Designing a minibinder against a replication-relaxation family protein

The target is a replication-relaxation family protein from Actinomycetes, and the sequence used here may be just one domain of it. The site of interest spans helices, strands and loops, drawing residues from both ends of the chain.

Target sequence: MQLGHTIGCNGLFTNLIRHSRQLGATGRLTAWWSATRCGRHWGDIVNPDGYGRWQQRGREVEWFVEFDFGTEQLSRLAVKLTRYARLAETTGITTPVLMWFPTAAREAHARQTLADAQRALDQPAHVPIATTSAETAADPLDMTAARWRPVGDTGNNGRTPLADLPTLWPGLPAPANLGDHRPASSDPTRPRFGLVAPSPLPPPSPSWRRTA

The starting design, a helical minibinder of 72 residues: MSKWDKLEKLFKEMVDYYDASIGDPNVDLEEIDDTIDLIQDAMIELNAGMTDEEYEKALSDPEKLKDKIFNR

The predicted pose of the binder on its target:
Amino acid sequence: MQLGHTIGCNGLFTNLIRHSRQLGATGRLTAWWSATRCGRHWGDIVNPDGYGRWQQRGREVEWFVEFDFGTEQLSRLAVKLTRYARLAETTGITTPVLMWFPTAAREAHARQTLADAQRALDQPAHVPIATTSAETAADPLDMTAARWRPVGDTGNNGRTPLADLPTLWPGLPAPANLGDHRPASSDPTRPRFGLVAPSPLPPPSPSWRRTA
Amino acid sequence: MSKWDKLEKLFKEMVDYYDASIGDPNVDLEEIDDTIDLIQDAMIELNAGMTDEEYEKALSDPEKLKDKIFNR
Repeated sequence: MQLGHTIGCNGLFTNLIRHSRQLGATGRLTAWWSATRCGRHWGDIVNPDGYGRWQQRGREVEWFVEFDFGTEQLSRLAVKLTRYARLAETTGITTPVLMWFPTAAREAHARQTLADAQRALDQPAHVPIATTSAETAADPLDMTAARWRPVGDTGNNGRTPLADLPTLWPGLPAPANLGDHRPASSDPTRPRFGLVAPSPLPPPSPSWRRTA
Repeated sequence: MSKWDKLEKLFKEMVDYYDASIGDPNVDLEEIDDTIDLIQDAMIELNAGMTDEEYEKALSDPEKLKDKIFNR
């Protein structure tokens, strides 16, 4: 169970870094949190397989990722959505959830469950969801490709590149650290809409500093 | 081998070690996962917000990279 989630999901993020290293690339991965780190921050409510940020041409997008291996019952996707709805209710975080499926057939079945579950939420717009499958694009792990299809009644049946995710949900707040951040005037006790990316923590032990 | 290549190699080795250690009661998987988090942060810090020129300079200056990773 945990074996496949950690290893497989890492491929999505290392692929993004590889993409950013190509000549002429205009995008960069600016955040990459493991499932364990996500659990330390939100684990009493949600357990995403990862969290990421992608910056391209002055715009930054963020997401939670759920990496499906085809082994869990699809009914458990509805439970995940209710947990993300609770996250939005308690924290104001409405970060899109990107769900990756191993096959197009499984993605198609999952989308039916997700659409029903999203529709049943008190505020469906607070849990934005998009799906893809390994079969959707030539590189199964290339998140930048036009592969992300929103869940819900949007009239858009096409696939969207990662950098264009904000166009799917124009009412969502931008990530907190896009150019117009004003941290000194904010009331720290009030809930904030949108996700504030945590700063990296210093290492608990400098094990790689003792070689030489 | 560049520092980026060293970080990528270390990341893959730690992920393999995590995978090989699943179910071993003598291995603290949380400690391994914390180490992976630090490597990921180093890769992100080195890669994010940098021009290609800054990125190449950061990879050629190990003292500066160590300061970013260990001393912030």

All structures and outcomes below are a structural model's predictions, plausible but not verified by experiment. Each mutant is built from the best design so far and compared with it. At the outset, the model cannot place the binder on the target with confidence.

Mutant 1. G49Q adds a polar side chain to a binder loop, where the glycine has no reliable contacts. The prediction: a worse binder. Its placement stays uncertain, so contacts cannot explain the result, and G49 is kept.

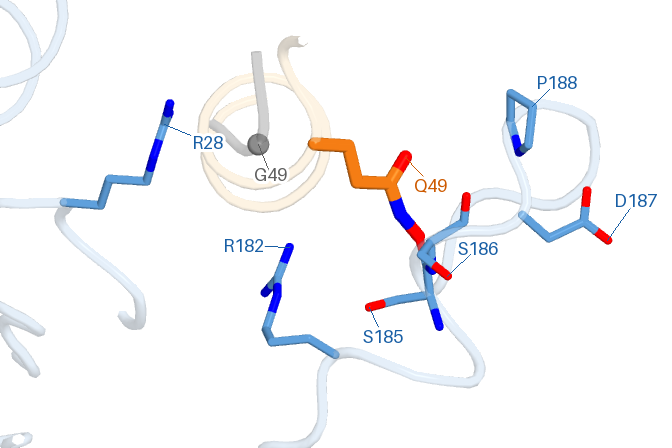
G49Q near target R28, R182 and S185 to P188, with the old side chain gray, the new one orange and target residues blue. These views use one predicted model apiece and draw its polar contacts as dashes; some don't hold up in repeat predictions, and the text doesn't count them.

Mutant 2. D37A removes a negative charge from the binder's second helix, again with no known partner. The D37A form is predicted to grip the target less tightly. There is still no trustworthy pose to interpret, and the aspartate stays.

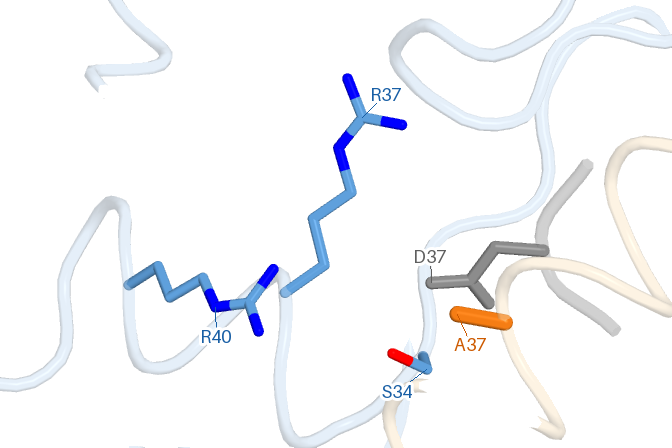
D37A with target S34, R37 and R40.

Mutant 3. I22M+T35D+N47F alters a loop residue and two positions in the binder's second helix, none with established contacts. With these in place, the binder is expected to underperform the starting design. The pose remains unresolved and no single change can be blamed, so all three are dropped.

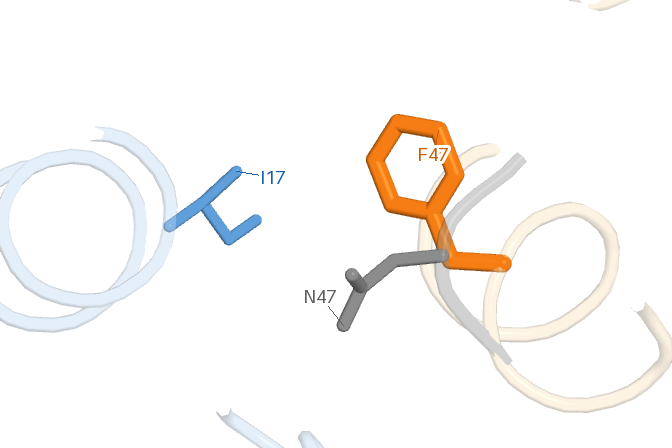
N47F near target I17, with the old binder laid onto the new pose.

Mutant 4. F70M replaces an aromatic ring in the binder's third helix, also without a known partner, with a flexible side chain. The modelled result: a better binder. A definite pose now emerges, yet M70 makes no lasting contact with the target. The benefit may be indirect, perhaps through how the binder's helices fit together. This becomes the best design so far.

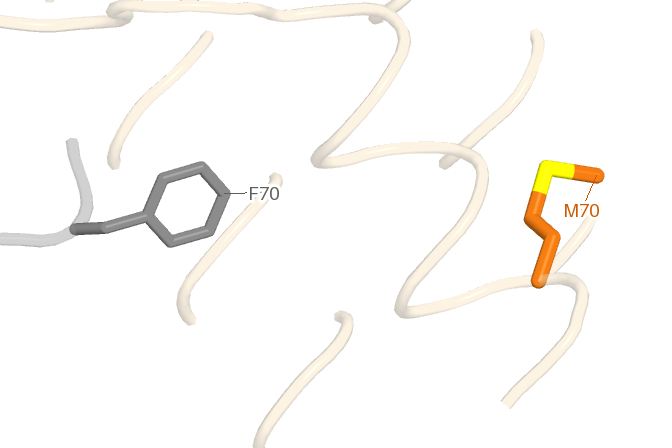
F70M, with the old binder laid onto the new pose and no target residue close enough to draw.

Mutant 5. E54H changes a third-helix glutamate that only grazes target W208 and R209. The E54H form is predicted to grip about as tightly. H54 has no consistent partner, the pose shifts, and a few contacts elsewhere disappear, including binder E45 against target W208. Position 54 seems to contribute little at this stage, and the change is not kept.

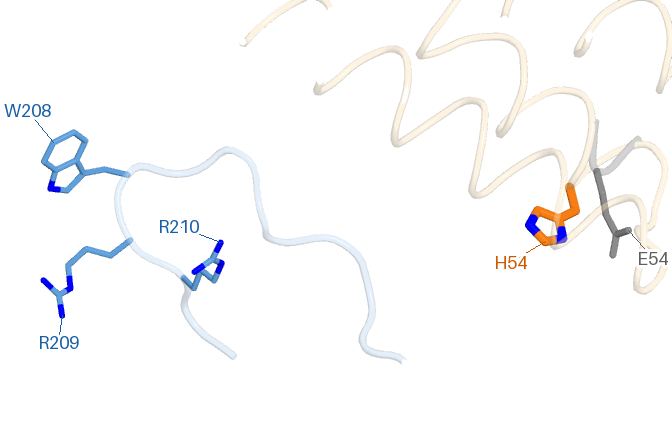
E54H with target W208, R209 and R210.

Mutant 6. I44A shortens a second-helix residue that rests against target L29, T30 and W32. With I44A in place, the modelled binder falls far short of the best design so far, and it can no longer be placed reliably. Isoleucine probably anchors the helix by covering nonpolar surface on this strand, which alanine is too small to do. I44 stays.

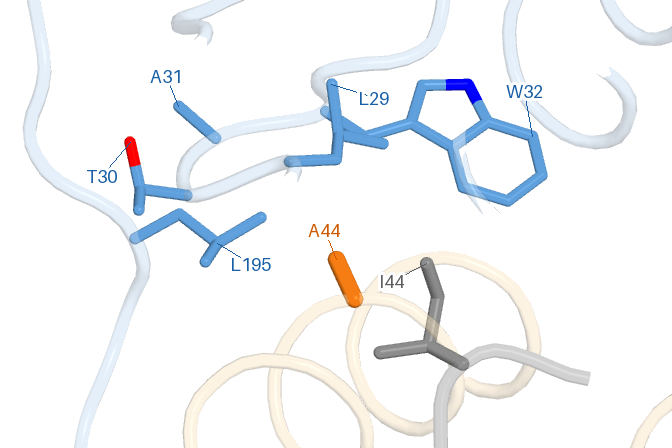
I44A with target L29, T30, A31 and W32.

Mutant 7. D41A removes a second-helix aspartate that forms a salt bridge with target R37 and lies against target P206. The prediction: a worse binder. A41 merely brushes target W208, and the bridge from binder D37 to target R40 is lost too. These arginines likely favor acidic partners, and D41 is retained.

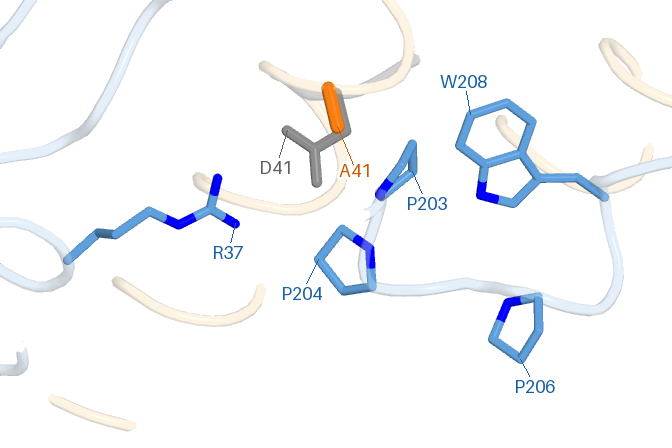
D41A with target R37, P206 and W208.

Mutant 8. D33Q puts a longer, neutral side chain at a second-helix position touching target T36. The D33Q form is predicted to grip much more tightly. Q33 reaches target S34 as well as T36, and the pose shifts. Binder F11 now meets target T14, and binder Q40 hydrogen-bonds to the backbone of target W32, although some contacts go, including binder D37's bridge to target R40. Glutamine's reach may seat the helix better. This is the new best design so far.

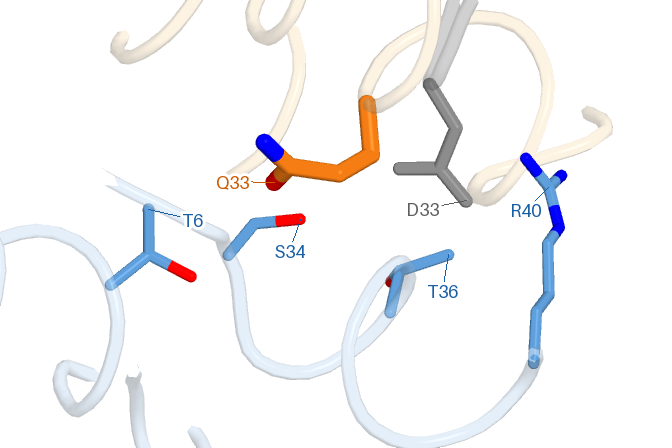
D33Q with target T6, S34, T36 and R40.

Mutant 9. D37N neutralizes the binder aspartate that hydrogen-bonds to target S34, while preserving its size. With D37N in place, the binder is expected to do far worse. N37 keeps that bond, but the pose moves, separating binder Q33 from target S34 and breaking the hydrogen bonds from binder Q40 to target W32 and binder N47 to target R21. Since alanine also fared poorly here, the charge probably matters, perhaps because target arginines lie nearby. D37 stays.

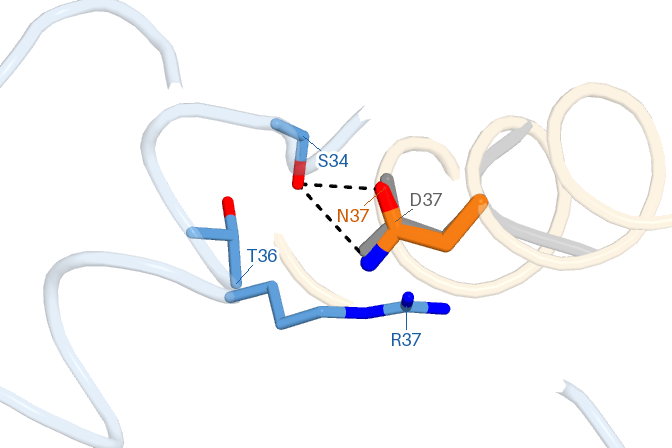
D37N with target S34, T36 and R37, the old binder laid onto the new pose.

Mutant 10. F11Y+E45D+N47D involves the binder's first two helices. F11 sits against target N10, T14 and W32, E45 has no stable partner, and N47 hydrogen-bonds to target S20 and R21. The computed outcome: a better binder. Y11 still touches T14 and W32. D45 hydrogen-bonds to target W208 and forms a salt bridge with target R209, while D47 keeps the S20 bond and makes a salt bridge with R21. As the pose shifts, binder V15 and Y18 meet target H5, and binder L38 meets target P206. The new charge pairs are a plausible cause, but no change is tested alone. All three are carried forward.

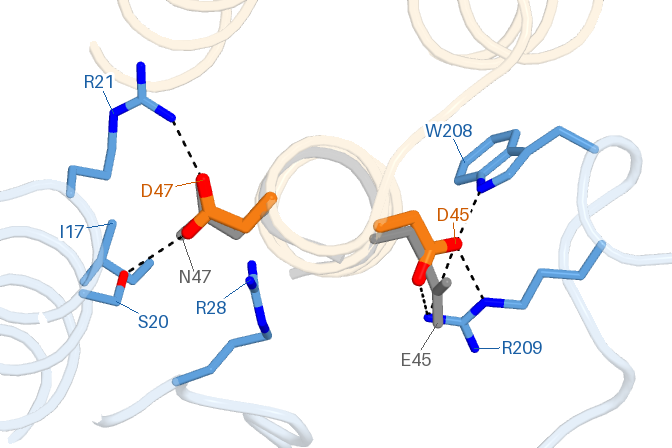
N47D and E45D with target S20, R21, W208 and R209.

Mutant 11. In I22D+D37N+E54D, binder I22 skims target Q2, L3 and G4, binder D37 bonds to target S34 and touches target R37, and binder E54 leans on target W208. This form is predicted to grip far less tightly, and its placement becomes uncertain. D37N is a suspect, given its earlier result, but the other changes may contribute. None is kept.

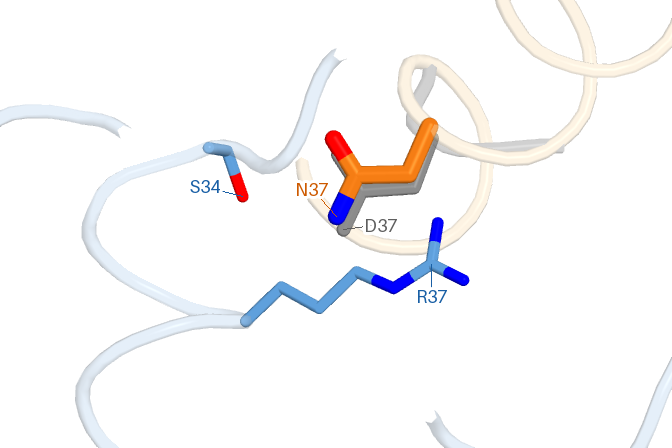
D37N with target S34 and R37, the mutant laid onto the earlier design's pose.

Mutant 12. Q33G strips away a binder side chain that now hydrogen-bonds to target H5 and contacts target S34 and T36. With Q33G in place, the modelled binder lags far behind the best design so far. G33 hardly reaches S34 or T36. Binder Y11 gains contact with target N10, but binder V15 and Y18 leave target H5, and binder D41 loses a bridge to target R209. Glycine lacks glutamine's reach and may also loosen the helix. Q33 stays.

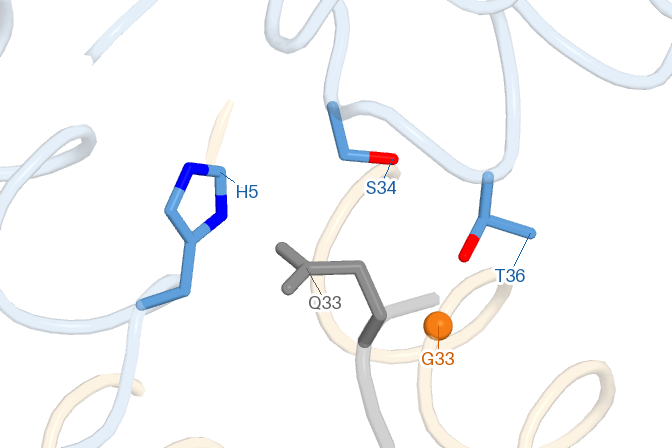
Q33G with target H5, S34 and T36.

Mutant 13. D41E lengthens the binder aspartate that now bridges target R37 and R209 and touches target P206. The prediction: a worse binder. E41 keeps only the R37 bridge. Binder D47 also loses its bridge to target R21, and binder V15 and Y18 lose target H5. Taken with D41A, this suggests that both charge and length matter here, and D41 remains.

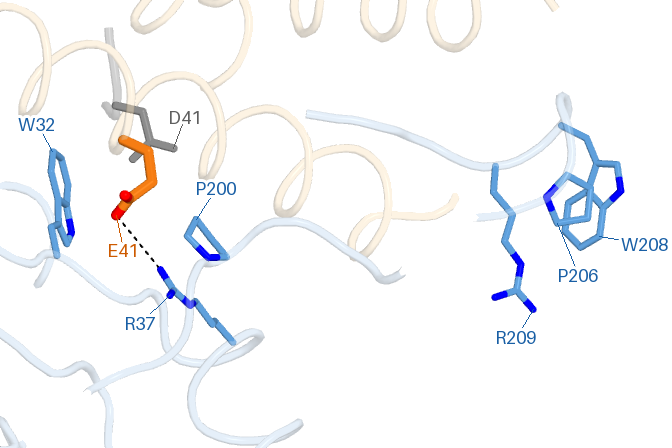
D41E with target R37, P206, W208 and R209.

Mutant 14. A58K introduces a long, positive side chain where the binder's third helix meets target W208. The A58K form is predicted to grip much less tightly. K58 finds no lasting partner and the pose shifts. New contacts appear with target I7, N10 and G194, but binder V15 and Y18 leave target H5, and binder L38 leaves target P206. Lysine may be too bulky here, or be repelled by target R209. A58 is kept.

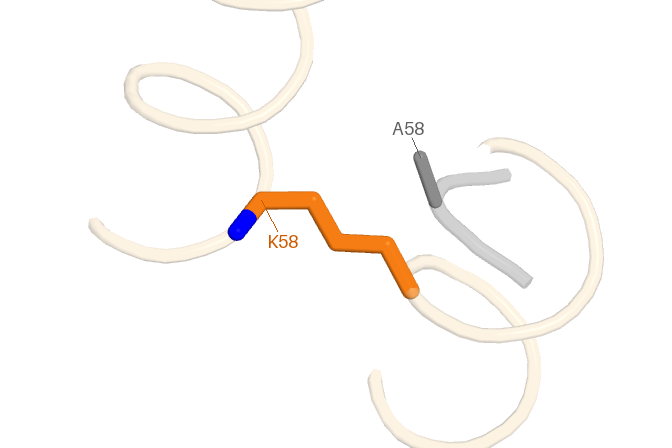
A58K, with the old binder laid onto the new pose and no target residue close enough to draw.

Mutant 15. W4F shrinks a first-helix aromatic residue lying against target I17 and R21. With W4F in place, the binder is expected to roughly match the best design so far. F4 covers the same residues, though binder Y18, Q40 and K57 lose contacts elsewhere. The smaller ring seems sufficient, but with no clear gain, W4 stays.

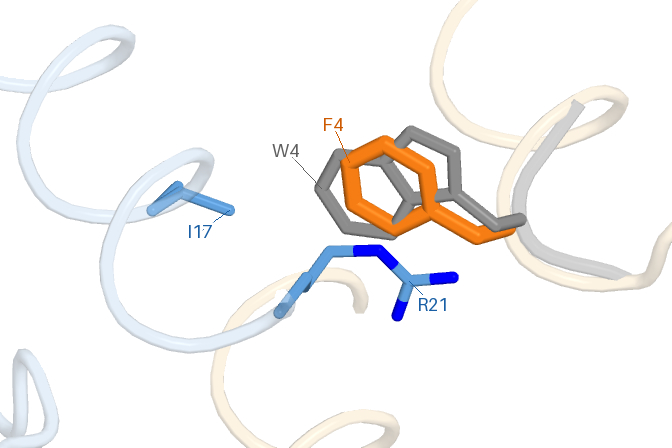
W4F with target I17 and R21, the old binder laid onto the new pose.

The best design overall is mutant 10, which differs from the start by F11Y+D33Q+E45D+N47D+F70M. It is predicted to bind far better than the starting design, with a confidently modelled interface.

Final sequence: MSKWDKLEKLYKEMVDYYDASIGDPNVDLEEIQDTIDLIQDAMIDLDAGMTDEEYEKALSDPEKLKDKIMNR

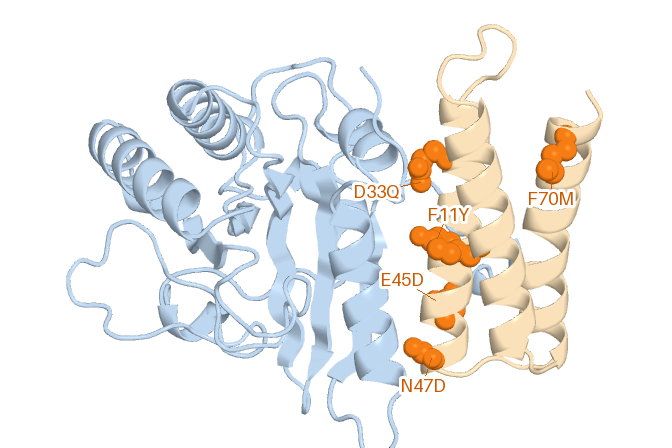
The final complex, with the target pale blue, the binder pale orange and side chains that differ from the start as orange spheres.

For this target, the predictions favor an interface carried mainly by the binder's second helix. They favor a bulky nonpolar residue, I44, against target L29 to W32, and glutamine at binder position 33, reaching target H5, S34 and T36. Acidic side chains suit the arginine-rich surface: binder D37 beside target S34 and R37, and binder D41 between target R37 and R209. Binder D45 and D47 pair with target R209 and R21, though their individual value is untested.

On the flanks, the predictions accept either tryptophan or phenylalanine at binder position 4 and prefer a small alanine at 58, against target W208. They also favor methionine at 70, despite its lack of steady target contact. They argue against trimming binder I44 or Q33, neutralizing D37 or D41, lengthening D41, or placing lysine at 58.